# Side-chain swaps in a minibinder against UPF0234 protein BGO89_04340

The target was UPF0234 protein BGO89_04340.

Target sequence: MASSYSFDIICEVDLQEADNAVNQARKEIEHRYDLRGSNCTIELMKTERQIILKADGEHFITAAGEIMRSKMIKRGISVLALDEQKPEQMGGKSVRQVVGLKNGLSKEDAKKITTLIKDSKLKVTAQIQDEKVRVTGKDKDELQAVMTLVRGADLGFPVQFENMR

Starting binder sequence: SIAEYAKRQMKILIRQMNEVIEQLKEAKKKGENGEEVQRLQDILDVLYAEYVYYKNMYKRAIAQ

A model of the two together, with the target as the first chain:
């Protein structure tokens, strides 16, 4: 019998799945007739947790982005995990777009979660621990209610629930 | 407004896609056969197409 239950709320992108999605997107980009002559490329920079899109035209960047997003969701990566920067003109007709991959809860995002939980009046304790939020409570039904609450919230970023105890 | 309506539909579809993503992750973790994984991926394709429809509606509405 446990005296309390807990779980962690995190925001994590699996870089191996992101790499798989990027490779699938690159393959489709290379085969698309409407992208011929676009010089369109997509690269994952794992250390920077960034995806770099390049093409000879902003409309090609838009098309590549749609392909990228479709491959990401089929690899289990929410569109909310993609921090898409504004495309930048690089000289000539070349355009570059940086897409950040969210990893770890920011302090601001963690506070959004703890505030949401506090306002719910559910019988739990929510604590910010580094880049995650730990939720603890004595009642499993209350912890499940927290998960439902957080899943349904319009946070603007994805979350996962881990480390169930 | 049209922009507010489109944005609301996008949020609903993102939530729906995230729910299917969780099912997809569970199916892969359990080593379920490729038919269930493919079925969930097909659902995501439909939801994403709908999401793109409303995303384009939103873009047009805010460009005016």
């Amino acid at each position: 019998m446990a005296s309390s239950y807990s779980f962690d709320i995190i925001c994590e992108v699996d870089l191996q799945e992101a790499d798989n999605a990027v490779n699938q997107a690159r393959k489709e980009i290379e085969h698309r007739y409407d992208l011929r002559g676009s010089n369109c490329t997509i690269e994952l920079m794992k250390t920077e947790r960034q995806i770099i899109l390049k093409a000879d035209g902003e409309h090609f960047i838009t098309a590549a982005g749609e392909i990228m997003r479709s491959k990401m969701i089929k690899r289990g990566i929410s569109v909310l995990a993609l921090d898409e920067q504004k495309p930048e003109q690089m000289g000539g007709k070349s355009v570059r777009q940086v897409v950040g991959l969210k990893n770890g809860l920011s302090k601001e995002d963690a506070k959004k979660i703890t505030t949401l939980i506090k306002d719910s009046k559910l019988k739990v304790t929510a604590q910010i621990q580094d880049e995650k939020v730990r939720v603890t409570g004595k009642d499993k039904d209350e912890l499940q209610a927290v998960m439902t609450l957080v899943r349904g919230a319009d946070l603007g970023f994805p979350v996962q629930f881990e480390n169930m105890r | 407004s049209i922009a507010e309506y489109a944005k609301r539909q996008m949020k609903i579809l993102i939530r729906q896609m995230n729910e299917v993503i969780e099912q997809l992750k569970e199916a892969k973790k359990k080593g379920e056969n490729g038919e269930e994984v493919q079925r969930l991926q097909d659902i995501l394709d439909v939801l994403y197409a709908e999401y793109v429809y409303y995303k384009n509606m939103y873009k047009r509405a805010i460009a005016q």

All structures and outcomes were computed from models of the binding interface, and none was measured.

## Step 1: I21V/L44D

I21V/L44D was predicted to bind far worse than the starting design, which remained the template, the best design so far. Binder I21 had rested against target I73 and G76, and binder L44 against the same I73. The variant could not be placed reliably. Shortening one hydrophobic side chain and charging the other probably spoiled the cover over target I73.

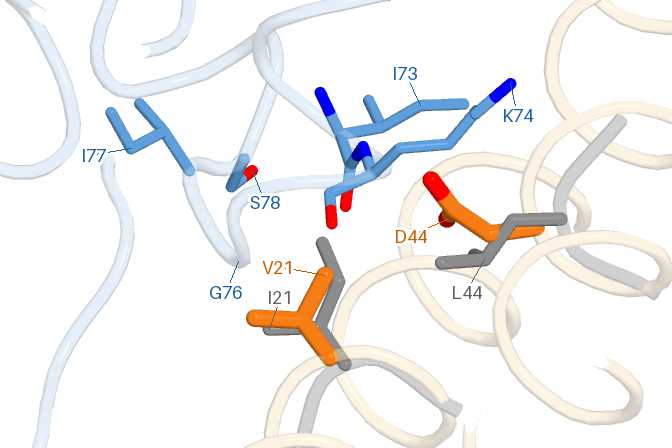
I21V/L44D laid onto the template pose, with old side chains gray, new ones orange and target residues, including I73 and G76, blue. Throughout, dashed lines are the polar contacts of just the one model drawn; the description keeps to bonds found in a majority of the models.

## Step 2: N18Y/I21V

With N18Y/I21V, predicted affinity decreased sharply. Binder N18 had hydrogen-bonded to target S78, one helical turn from binder I21. No dependable binding mode emerged. Tyrosine may have been too bulky for the polar site, or valine too short to reach target I73 and G76.

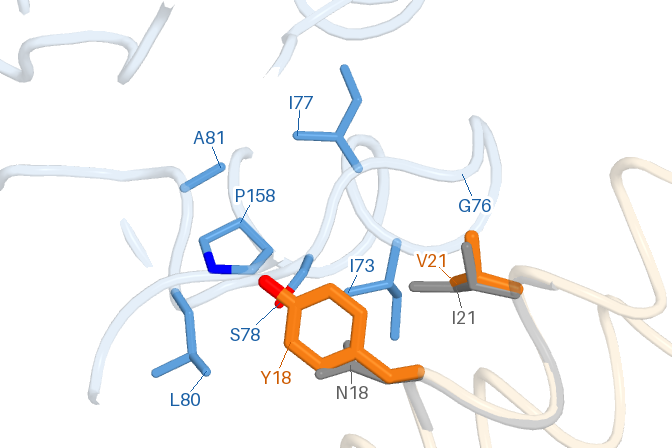
N18Y/I21V overlaid on the template pose beside target I73, G76, S78 and L80.

## Step 3: Y48L

Y48L was expected to reduce affinity greatly. Binder Y48 had hydrogen-bonded to target E66 and R69 and lain across R69, S70 and I73. Leucine reached only target R69 and S70. The binder shifted, forming some new contacts but losing the bond from its N18 to target S78. A broad ring seemed necessary to hold the binder in register.

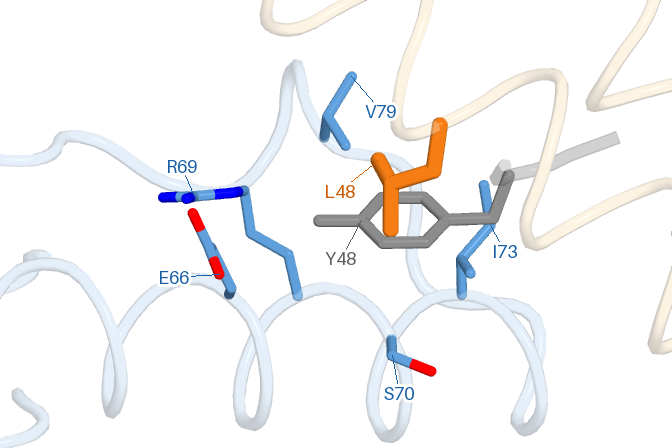
Y48L with target E66, R69, S70 and I73.

## Step 4: N18M

N18M underperformed the template in silico by a wide margin. The swap removed the amide that had bonded to target S78, and the binder's placement became uncertain. As the only change, it suggested that this site needed a compact hydrogen-bonding partner.

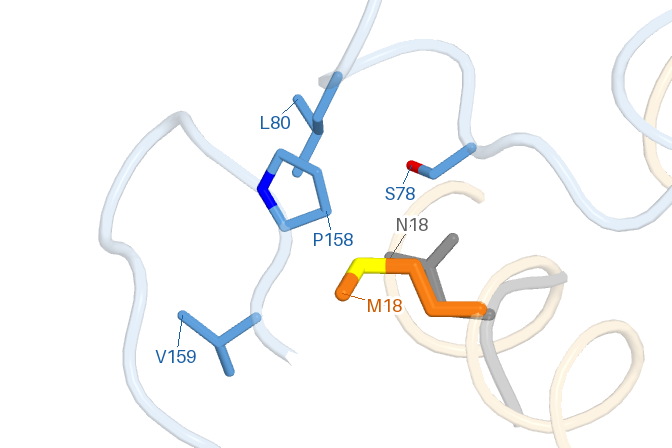
N18M superimposed on the template pose near target S78, L80 and P158.

## Step 5: V37A/K59Q

V37A/K59Q was predicted to destabilize the complex severely. Binder V37 had made no persistent target contact, and binder K59 had only grazed target T62, yet the variant had no reliable pose. The contacts did not explain this result.

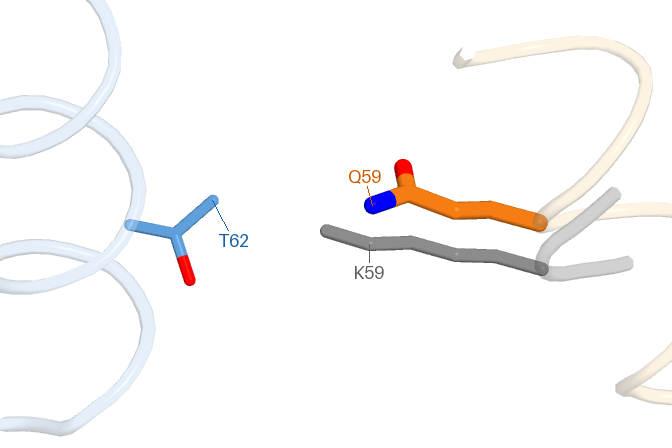
K59Q beside target T62.

## Step 6: L24M/D45L

Predicted affinity fell steeply after L24M/D45L. Both original binder residues had leaned on target K74, with D45 also forming a salt bridge to it. Binder M24 merely brushed target K74 and G76, and binder L45 hardly reached target S70. The lysine probably needed packing along its aliphatic stem, a countercharge at its tip, or both.

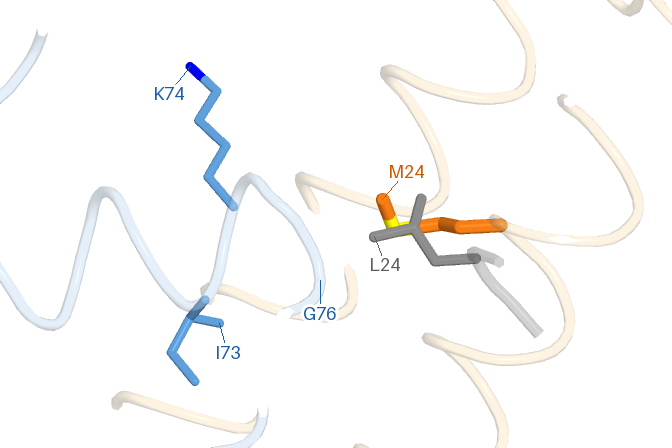
L24M with target I73, K74 and G76.

## Step 7: I14L/Y48W

The I14L/Y48W variant was predicted to bind much worse. Binder I14 had covered target V79 and L80, whereas leucine kept only L80. Binder W48 met target R69, S70 and V79 but gave up I73 and the tyrosine's hydrogen bonds. Although both swaps were chemically conservative, either new shape may have fitted poorly.

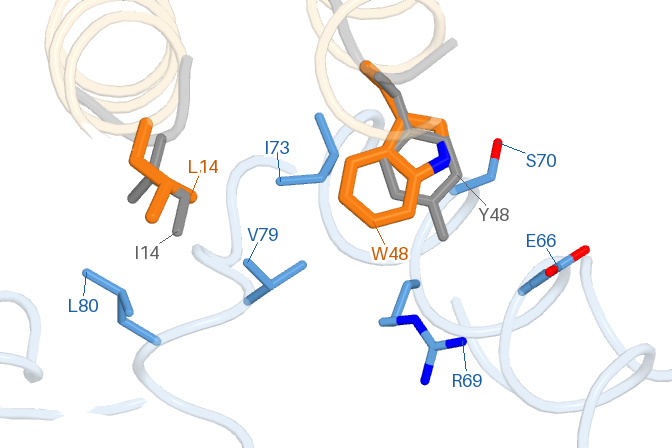
I14L/Y48W with target E66, R69, S70, I73, V79 and L80.

## Step 8: L44G/K55R

L44G/K55R was expected to reduce affinity substantially. Binder L44 had contacted target I73, and binder K55 had paired with target E66. The variant's pose was too uncertain to assign contacts. Glycine removes the hydrophobic side chain and tends to loosen helices, making it a plausible cause, though it was not tested alone.

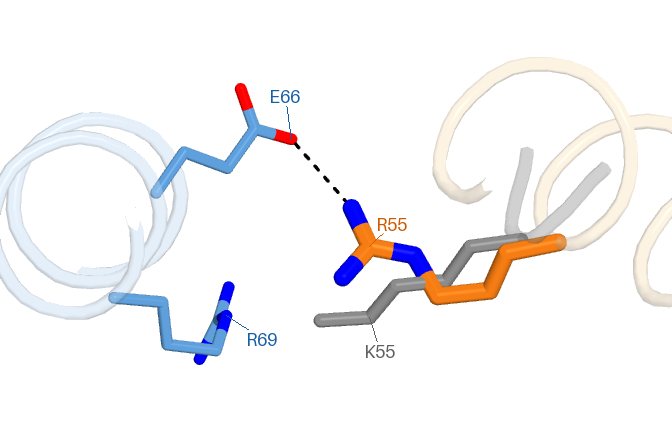
K55R near target E66 and R69.

## Step 9: I14P/L24A

In silico, I14P/L24A underperformed heavily. Binder I14 had sat against target V79 and L80, and binder L24 against target K74. No trustworthy complex was obtained. Proline may have distorted the binder's first helix, while alanine offered less surface for packing.

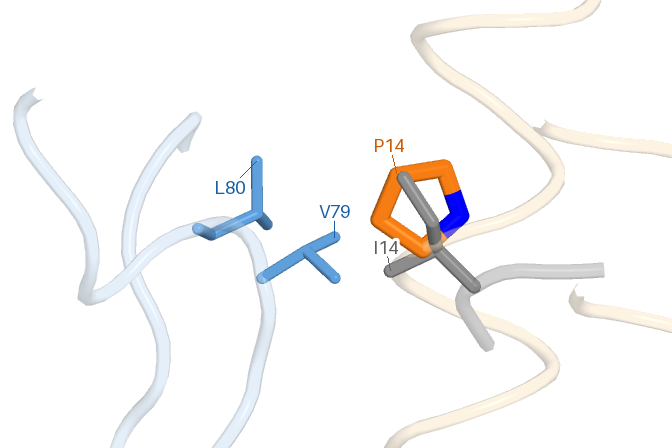
I14P beside target V79 and L80.

## Step 10: M17V

M17V brought a large decrease in predicted affinity. Both side chains only skimmed target I73. Elsewhere, binder I14 lost target V79, binder K25 lost target G76, and binder Y48 lost its bond to the target E66 backbone. The β-branched valine may have acted indirectly by changing how the helices sat.

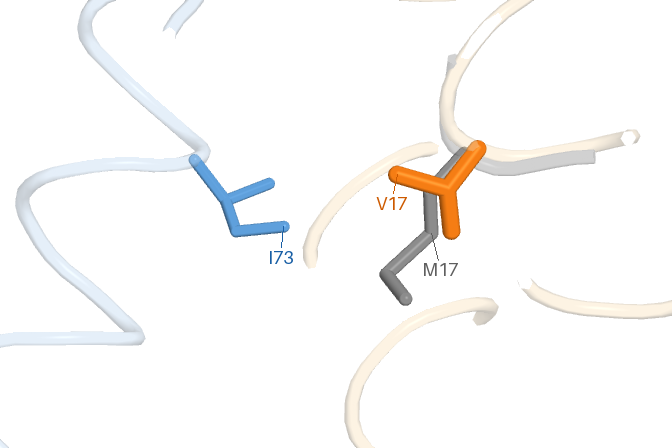
M17V next to target I73.

## Step 11: Y51F/V52G

Y51F/V52G was predicted to destabilize the complex strongly. Binder Y51 had lightly touched target V79, and binder V52 had rested on target E66. The variant could not be positioned with confidence. Glycine may have cost both packing and helix stability, although the missing tyrosine hydroxyl could also have mattered.

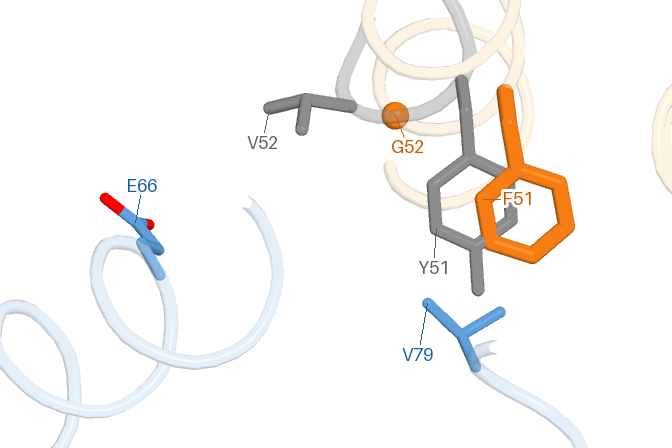
Y51F/V52G with target E66 and V79.

## Step 12: Q41T/L44M

With Q41T/L44M, the design was predicted to bind far worse. Binder Q41 had lain against target K74 and hydrogen-bonded to its backbone, but threonine made no lasting contact. Binder M44 still met target I73. The contacts thus pointed toward threonine's shorter reach, without isolating it.

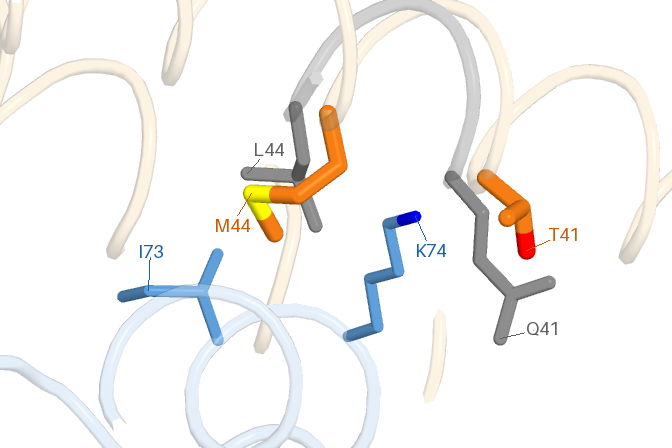
Q41T/L44M beside target I73 and K74.

## Step 13: R15F/V52L

R15F/V52L was expected to reduce affinity sharply. Binder R15 had bonded to the backbone of target G152, whereas phenylalanine, lacking a side-chain donor, only grazed target R151. Binder L52 lost the valine's contact with target E66, and binder Y48 and K55 lost their polar links to that glutamate. Either site could have contributed.

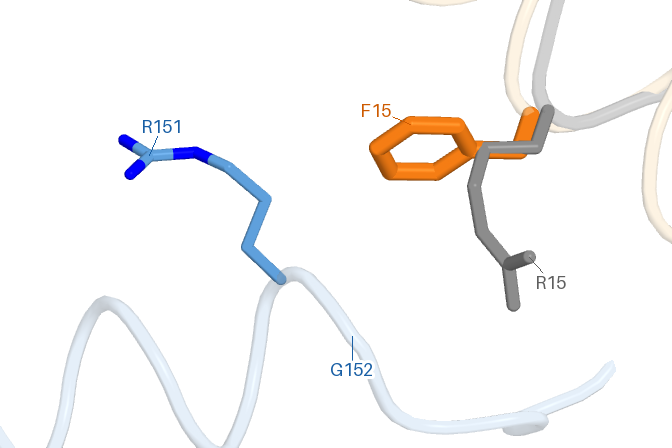
R15F near target R151 and G152.

## Step 14: Y48F

Y48F was predicted to bind better and became the template. Binder F48 gave up the tyrosine's hydrogen bonds but lay against target E66, R69, S70 and I73. Binder R15 lost its bond to target G152, and binder K55 paired with target E84 instead of E66. Set beside Y48L, this suggested that the ring mattered more than the hydroxyl.

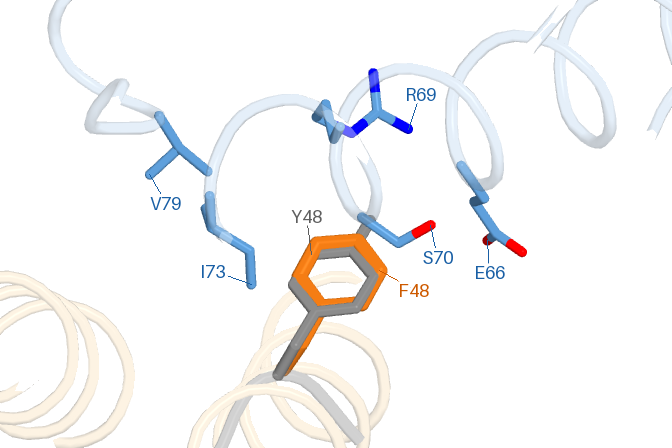
Y48F with target E66, R69, S70 and I73.

## Step 15: F48Y/K55R

Predicted affinity increased with F48Y/K55R, and both swaps were carried forward. Binder Y48 kept the ring contacts and regained hydrogen bonds to target R69 and the E66 backbone. Like the lysine before it, binder R55 formed a salt bridge with target E84, but it also packed against target R69 despite their shared charge, as flat guanidinium groups can.

The new template differed from the start only by K55R, so arginine appeared beneficial when position 48 was tyrosine. This also pointed to L44G as the likelier liability in step 8.

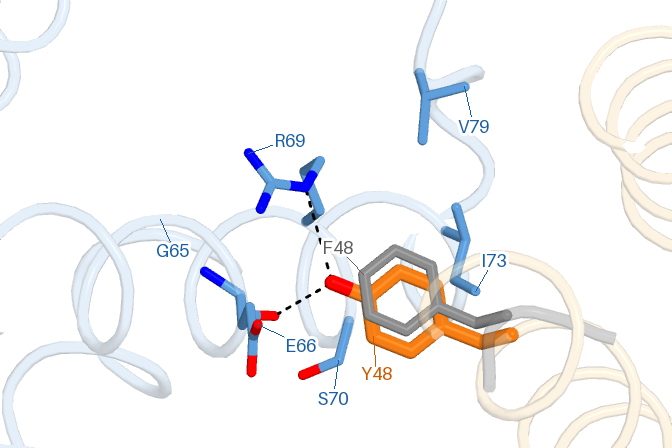
F48Y with target G65, E66, R69, S70 and I73.

## Step 16: A49P/N56R

A49P/N56R was predicted to stabilize the complex, and the variant became the template. Binder N56 had scarcely reached target E66, whereas the longer, positively charged arginine formed a salt bridge with it. Binder position 49 had no consistent target contact before or after. Binder L44, Y51 and V52 gained packing against target K74, V79 and E66, respectively, while binder Y48 lost its bond to target R69.

The new salt bridge offered the simplest explanation. However, proline may have bent the second helix and altered its fit, and neither swap was tested alone.

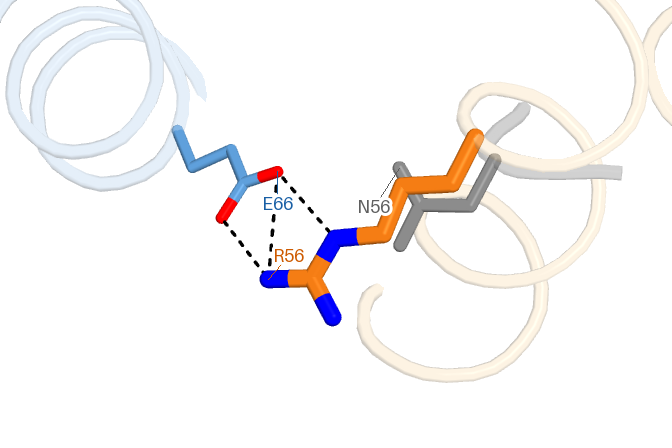
N56R beside target E66.

## Step 17: I21L

I21L underperformed in silico, and the template was retained. Leucine kept the contacts with target I73 and G76 and added S78, but binder L44 lost target K74 and binder Y48 no longer packed against target E66. The changed branching may have nudged the second helix out of its preferred position.

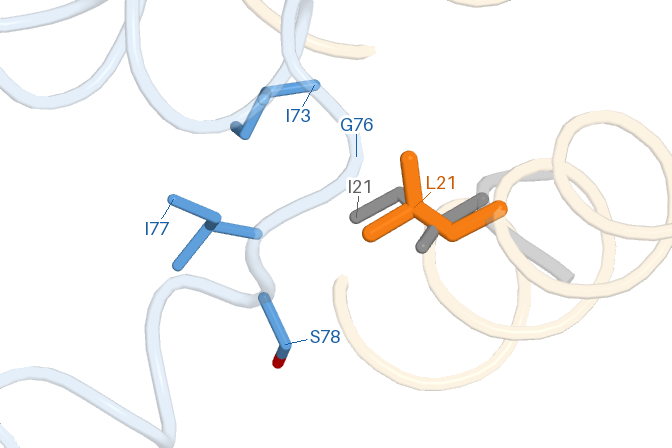
I21L with target I73, G76, I77 and S78.

## Final design

The best design came from step 16. It carried A49P/K55R/N56R relative to the start and was predicted to bind far better, with a confidently modelled interface.

Final binder sequence: SIAEYAKRQMKILIRQMNEVIEQLKEAKKKGENGEEVQRLQDILDVLYPEYVYYRRMYKRAIAQ

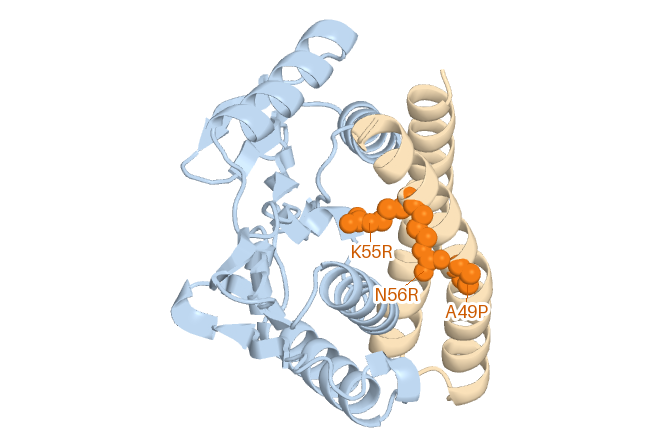
The whole final complex, with the target pale blue, the binder pale orange and side chains that differ from the start as orange spheres.

## What the target wanted from a binder

On the binder's second helix, the predictions favored tyrosine or phenylalanine at position 48, spread across target E66, R69, S70 and I73. They also favored arginine at binder position 55, facing target E84 and R69. Arginine at binder position 56, paired with target E66, was favored in combination with binder P49.

The preferred designs kept hydrophobic binder residues I14 against target V79 and L80, and I21 and L44 around target I73, with binder M17 nearby. They enclosed target K74 with binder L24, a long hydrogen-bonding Q41 and an acidic D45. On the first helix, they offered the small amide of N18 to target S78, and basic K11 and R15 to target D154 and the G152 backbone.

The predictions disfavored leucine at binder positions 21 and 48, methionine at 18 and valine at 17, each tested alone. Paired swaps also argued, less specifically, against glycine in the second helix, a charge beside target I73 and removal of the polar partners of target K74.